Reading a nanobody interface one substitution at a time

A valine on a helix, flanked by polar side chains, is the most distinctive residue of this site: a small greasy spot beside a strand whose backbone offers hydrogen bonds. It belongs to our target, a DUF3828 domain-containing protein from Enterobacterales. The binder is a nanobody of 120 residues.

Target sequence: MRRLFLIAMIFTPLAHAEITAQQQAVKFYNWYIQQAADLKNPLASPNLSRYVESNTYSSLMKAYKADEIDVDYFTKVQNFDDKDWLQHISADKVITDPVCTNVYMTFGQADKKHVSTCFVKEKGEWKIRSVTDIQ

Starting nanobody: QVQLQESGGGLVQPGGSLRLSCAASGSIFRILIMGWYRQAPGKQREQVATIFIGGSTNYADSVKGRFTISRDNAKNTVYLQMNSLKPEDTAVYYCNAFGVLPSGEFENSWGQGTQVTVSS

Predicted structure:
Amino acid sequence: MRRLFLIAMIFTPLAHAEITAQQQAVKFYNWYIQQAADLKNPLASPNLSRYVESNTYSSLMKAYKADEIDVDYFTKVQNFDDKDWLQHISADKVITDPVCTNVYMTFGQADKKHVSTCFVKEKGEWKIRSVTDIQ
Amino acid sequence: QVQLQESGGGLVQPGGSLRLSCAASGSIFRILIMGWYRQAPGKQREQVATIFIGGSTNYADSVKGRFTISRDNAKNTVYLQMNSLKPEDTAVYYCNAFGVLPSGEFENSWGQGTQVTVSS
């Protein structure tokens, strides 16, 4: 009879309810790039702190207040095509090391931009600790 | 709410092929990621293949070259073409969709699963 249905509900008790670092990365960049498309400053948004690890957030806000941000922290470019990027966000691979869960991101179609976004768990949620320019 | 309906599972001999389909329906604004995961008895669910909003794909090493994920955006449907099937591919295959609802909230939706059995 249907004992298979009961077993399937037991095999993934808690972990399948959480989003992955890959999903969180795509969620963040969709929001971030959409802010730019809407002519909003995501660094001024209270929502940014929901995505960014608290020490990194504090440091970023200090740099922002001091007008010391030269290149966008999260995309590592000065400018980007927000319409193209919104339609071409991908998380190509995930590499975990002792410090980070690193999500390798690609933006855009014709002129692709690559970054590695370091995620850590803070209070059970994936938060951005750092972003590394790959090219 | 987003509903996912899987089809295409079944019993196949080693070396055979199957094509899984997953149709997403309901109130969704933008699907950012769709994909296939699988779970064999006694193992954790693992990613098999994902496809992103722009068509970029990602595969588990164990299926590269044998499986192909594709998407029909007009139908909000994702497919998994599975060739050269091995007994090790035996599992329940789950469809997943991650996206934005009309409310602006994110949703992570799972299908109920379809059984794939590769056995001689």

All structures here are computed, and each change in binding is a model's judgment of the interface, with nothing measured. Numbering runs sequentially along each chain, without an antibody scheme.

The valine is target V26, on a helix with Q22, Q23, K27 and N30. The target's strand runs from I89 to V94, just after Q87. At the start, the binder's CDR1 and CDR3 lie against the helix, while CDR2 reaches the strand. Each mutant is made from, and compared with, the best design so far, which we call the working design.

F52W with N108Y is predicted to impair binding severely. Binder F52, in CDR2, bridges helix and strand by touching target Q22, V26, S90 and A91, while binder N108, in CDR3, hydrogen-bonds to target Q23. The mutant has no reliable pose. Both new side chains are bulkier, but we cannot assign the loss to either.

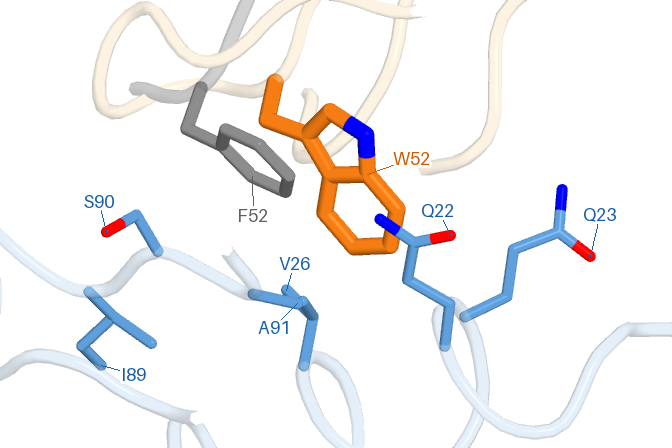
F52W near target Q22, V26, S90 and A91, with the old side chain gray, the new one orange and target residues blue. In every panel, a dashed line is a polar contact in that particular model; the text counts only contacts that most of the models share.

R30I, in CDR1, is expected to enhance affinity. The arginine hydrogen-bonds to target N30 and the backbone of L86, whereas isoleucine makes no steady contact. Elsewhere, binder I53 now rests on target Q87, and binder F98 reaches target I19. Removing a long, charged side chain may let the loops settle better. R30I enters the working design.

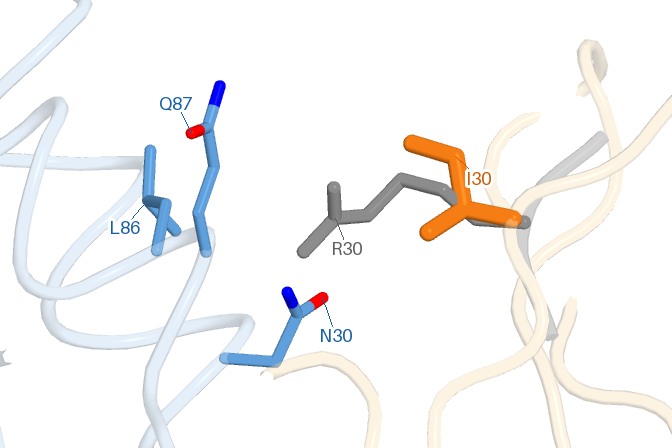
R30I beside target N30, L86 and Q87.

L32N, also in CDR1, brings a large predicted loss. Leucine lies against target V26 and N30; asparagine keeps V26 and hydrogen-bonds to the backbone of I89. The pose shifts, however. Binder I30 and S56 gain contacts, but binder F52 leaves target V26, and binder I53 and G54 lose target Q87. The new bond seems to cost too much rearrangement here.

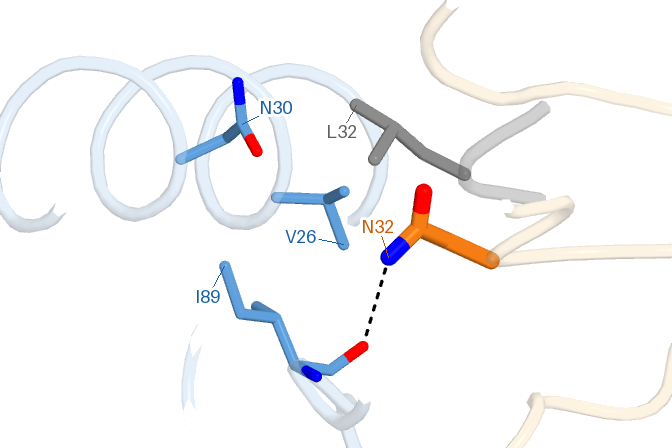
L32N with target V26, N30 and I89.

F98W scores far below the working design. This CDR3 phenylalanine lies across target I19, Q23 and K27, where the carbon stretches of even polar side chains can support a ring. With tryptophan the model cannot place the binder confidently, perhaps because the double ring is too large.

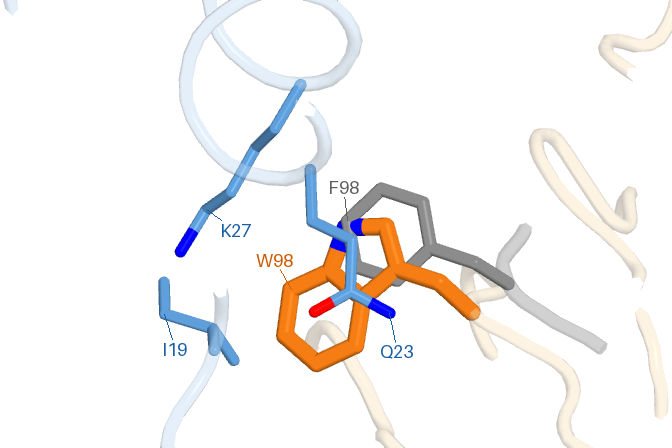
F98W against target I19, Q23 and K27.

With F52T, predicted binding is much weaker. Threonine retains target S90 and A91 but no longer reaches Q22 or V26. Binder I33 and T50 take up target Q22, and binder S56 bonds to target D92, yet binder I53 and G54 both release target Q87. These gains apparently fail to cover the losses.

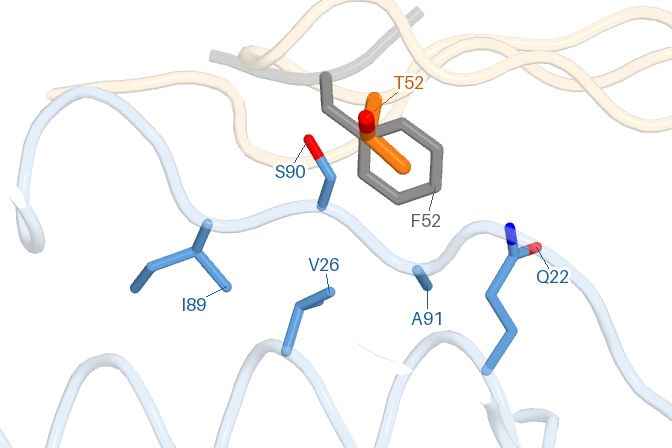
F52T among target Q22, V26, S90 and A91.

The CDR2 pair G54P and N58F is expected to reduce affinity sharply. Binder G54 makes a backbone-to-backbone hydrogen bond with target Q87, and binder N58 bonds to the backbone of target D92. Proline restricts the backbone and lacks an amide hydrogen, while phenylalanine's ring cannot replace asparagine's bond. Either could explain why no dependable pose emerges.

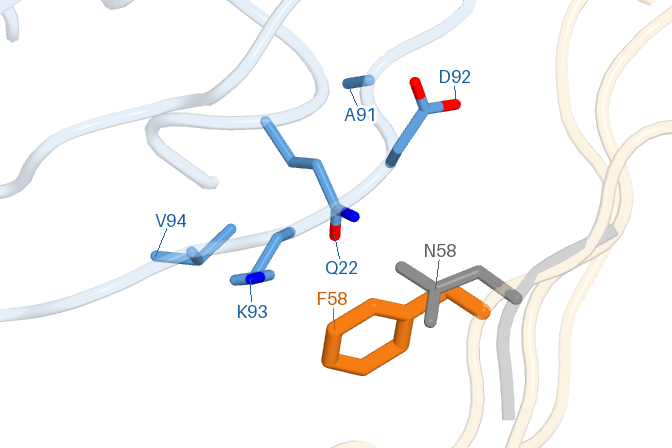
N58F near target A91, D92, K93 and V94.

G104R, in CDR3, leaves predicted binding essentially unchanged. Glycine has no steady contact, while arginine leans on target Q34 and forms a salt bridge with D38. A salt bridge at the rim may barely repay the cost of shedding water and fixing a flexible side chain. The working design keeps its glycine.

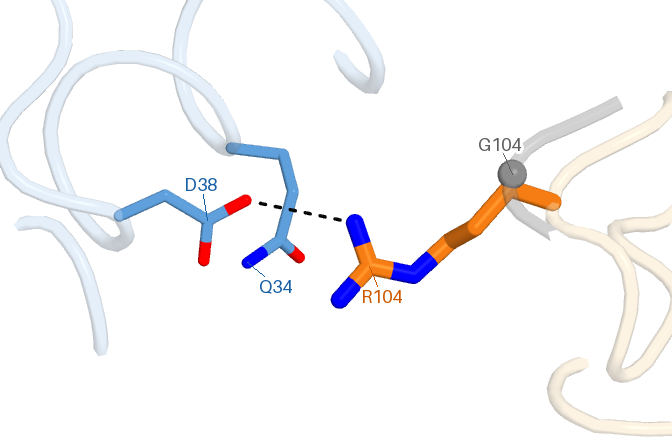
G104R with target Q34 and D38.

For N108D, the predicted loss is large. The binder's asparagine hydrogen-bonds to target Q23, and with aspartate the pose becomes uncertain. The two are nearly the same size, so the likely cause is the new negative charge or the missing hydrogen-bond donor.

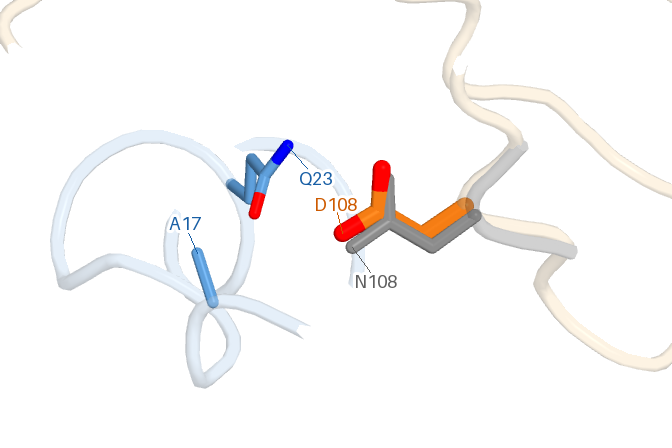
N108D near target A17 and Q23, with the mutant laid onto the earlier design's pose.

L32N combined with I53S is predicted to impair binding greatly. Binder L32 covers target V26 and N30, and binder I53 sits on target Q87. With both made polar, no convincing pose is found. L32N alone already does badly on this background, so we learn little about serine.

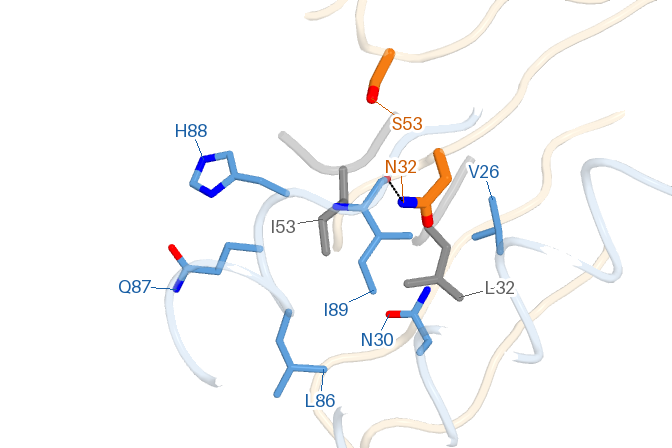
L32N and I53S near target V26, N30, Q87 and I89.

S56Y, in CDR2, scores far below the working design. Serine only grazes target S90, whereas tyrosine presses against S90 and D92 and hydrogen-bonds to D92. The contacts do not explain this result, and they warn us against judging a design by how much it touches.

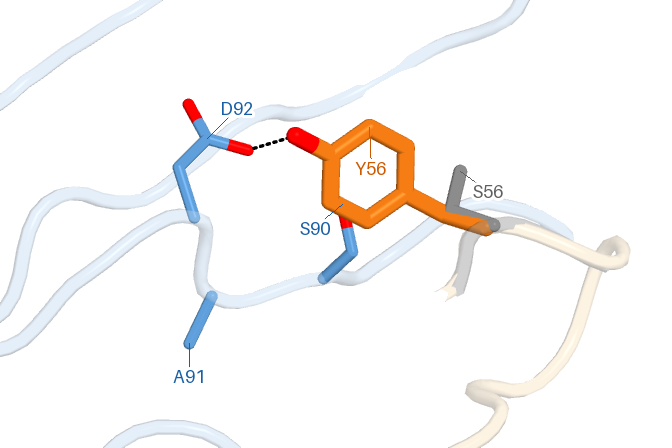
S56Y by target S90, A91 and D92, with the old binder laid onto the new pose.

N58K with N108Q is expected to reduce affinity substantially. The two binder asparagines bond to the target's D92 backbone and Q23, respectively, and the mutant cannot be placed reliably. Both replacements are polar but longer, which may spoil the bonding geometry at either position.

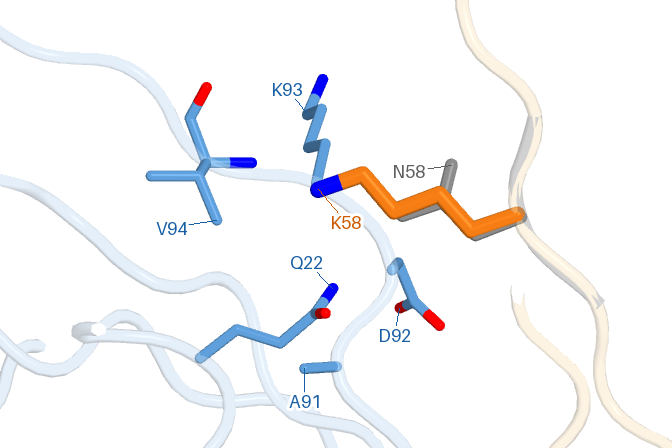
N58K near target A91, D92 and K93, with the mutant laid onto the earlier design's pose.

F52L gives a steep predicted loss. The phenylalanine's contacts with target Q22, V26, S90 and A91 give way to an uncertain pose. Leucine is also hydrophobic, so the result suggests that shape matters here beyond greasiness.

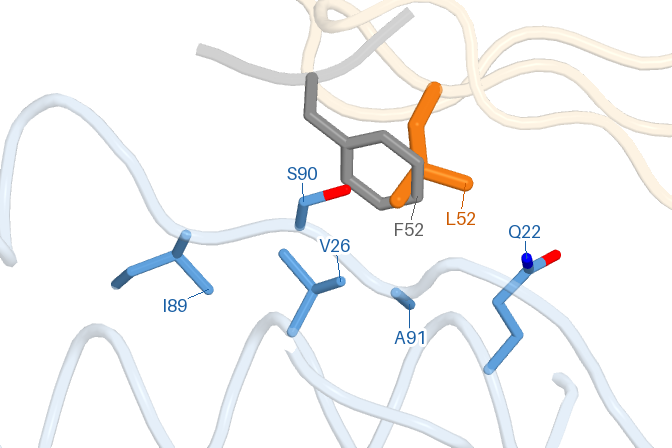
F52L among target Q22, V26, S90 and A91.

Predicted binding is weaker with F106D, in CDR3. The ring lies on target K27; aspartate keeps that contact and adds a salt bridge. Binder N58 also settles against target D92, but binder I53 and G54 lose target Q87, and binder N108 loses its bond to target Q23. The charge pair appears not to offset these distant losses.

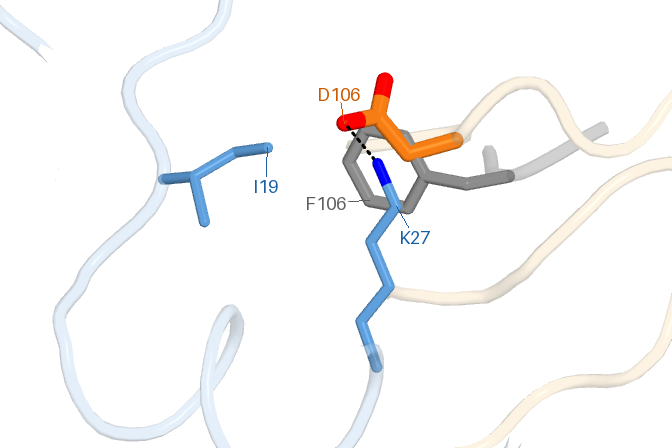
F106D beside target I19 and K27.

F29G with I53L is predicted to improve binding. Binder position 29, in CDR1, has no steady contact before or after, and leucine at binder position 53 rests on target Q87 just as isoleucine does. The contacts offer no explanation, and neither substitution can take the credit alone. Both are carried forward.

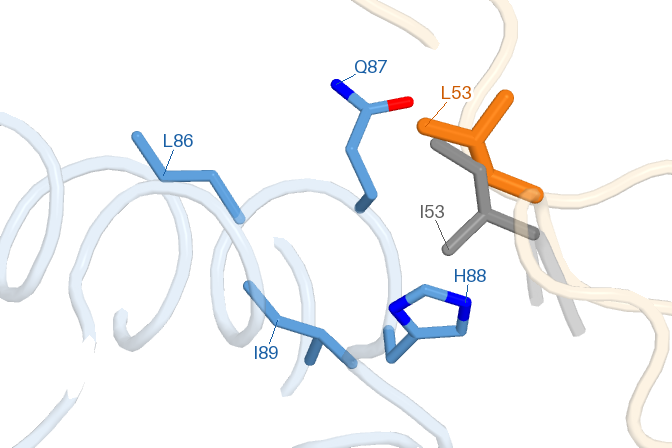
I53L near target L86, Q87, H88 and I89.

F52P together with G104R yields a predicted gain. Of phenylalanine's four target partners, proline keeps only A91, while arginine again meets target Q34 and D38. The pose shifts: binder I33 and T50 engage target Q22, and the backbone of binder G54 trades target Q87 for S90. Binder L32 leaves target N30, and binder L53 leaves target Q87.

Since G104R alone is neutral on an earlier background, proline may be the driver, though this mutant does not isolate it. Its rigid ring could hold CDR2 in a new arrangement that threonine, despite some similar contacts, does not stabilize. Both substitutions join the working design.

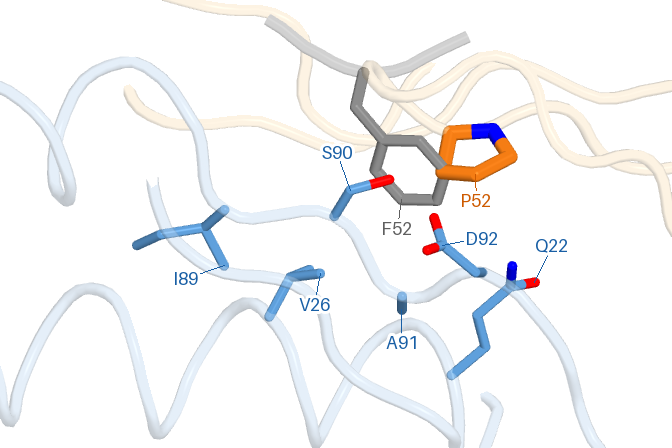
F52P with target Q22, V26, S90 and A91.

I30S with N108G scores far below this working design. In the current pose, binder I30 touches target Q87, and binder N108 only brushes target I19 and Q23. Neither replacement holds a steady contact, and binder G54 and S56 lose their bonds to target S90 and D92. Trimming these peripheral side chains may loosen the whole fit, although their shares cannot be separated.

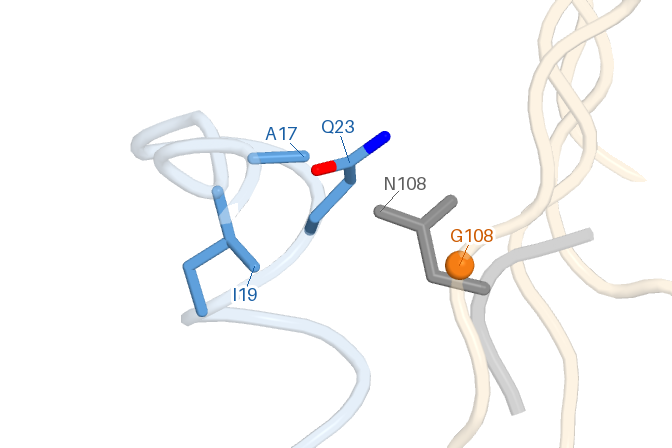
N108G near target A17, I19 and Q23.

F106Y is expected to reduce affinity. The ring keeps its contacts with target K27 and N30, and tyrosine adds hydrogen bonds to N30 and the backbone of W31. Binder L32, P52 and L53 gain packing, but binder G54 and S56 lose their bonds to the target strand. As with aspartate, a local polar gain seems to come at CDR2's expense.

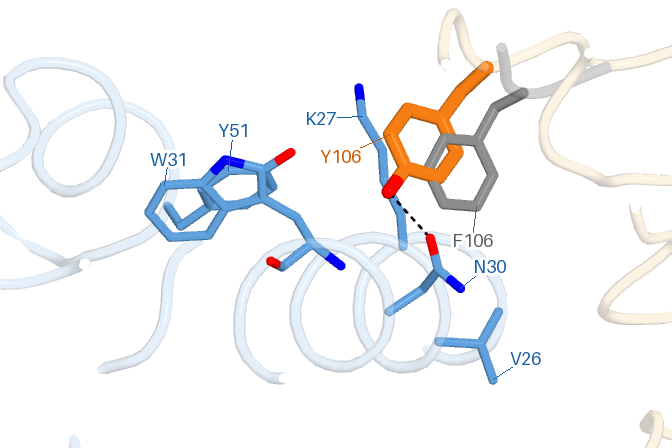
F106Y with target K27, N30 and W31.

L32N, on the present background, is predicted to improve binding. Leucine now touches only target V26; asparagine keeps that contact and again bonds to the backbone of I89. Binder N58 gains target V94, while binder S56 loses its bond to the target D92 backbone. The CDR2 contacts that L32N disrupted earlier are already gone, so its new bond plausibly comes more cheaply. The substitution is kept.

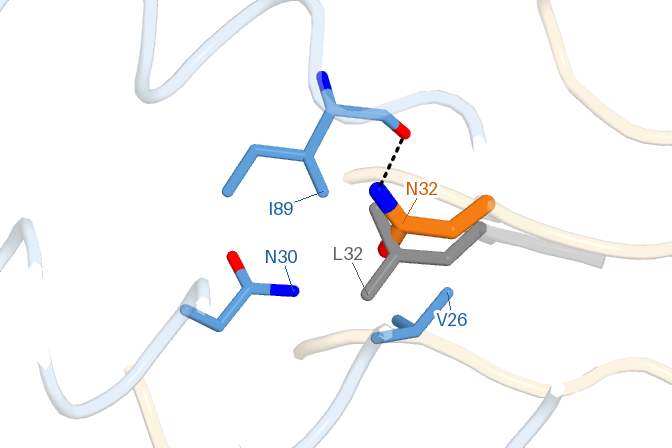
L32N beside target V26, N30 and I89.

This is the best design overall. It carries F29G, R30I, L32N, F52P, I53L and G104R, has a confidently modelled interface, and is predicted to bind far more strongly than the start.

Final nanobody: QVQLQESGGGLVQPGGSLRLSCAASGSIGIINIMGWYRQAPGKQREQVATIPLGGSTNYADSVKGRFTISRDNAKNTVYLQMNSLKPEDTAVYYCNAFGVLPSREFENSWGQGTQVTVSS

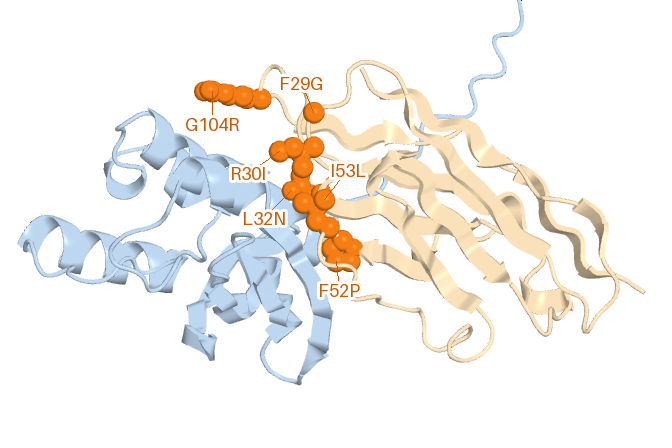
The whole final complex, with the target pale blue, the binder pale orange and side chains that differ from the start as orange spheres.

What does this target want? On its helix, the predictions favor nonpolar cover over Q22, Q23, V26, K27 and N30, supplied by binder I33, F98, V100 and F106. Phenylalanine outscores the alternatives tried at 98 and 106. Short polar side chains complete this face, with binder T50 bonding to target Q22 and binder N96 to target Q23.

Along the target strand, the predictions favor a row of hydrogen bonds involving backbone atoms: binder N32 to I89, G54 to S90, T57 to K93, and N58 to D92 and V94. They also favor isoleucine over arginine at binder position 30, and asparagine at 108, where every mutant carrying a replacement scores far lower.

The predictions argue against tryptophan at binder position 98, tyrosine at 56, and salt bridges or hydrogen bonds that pull CDR2 from its partners. Binder positions 32 and 52 are best chosen together: leucine and phenylalanine suit the original pose, while asparagine at 32 is favored only in the shifted pose that has proline at 52.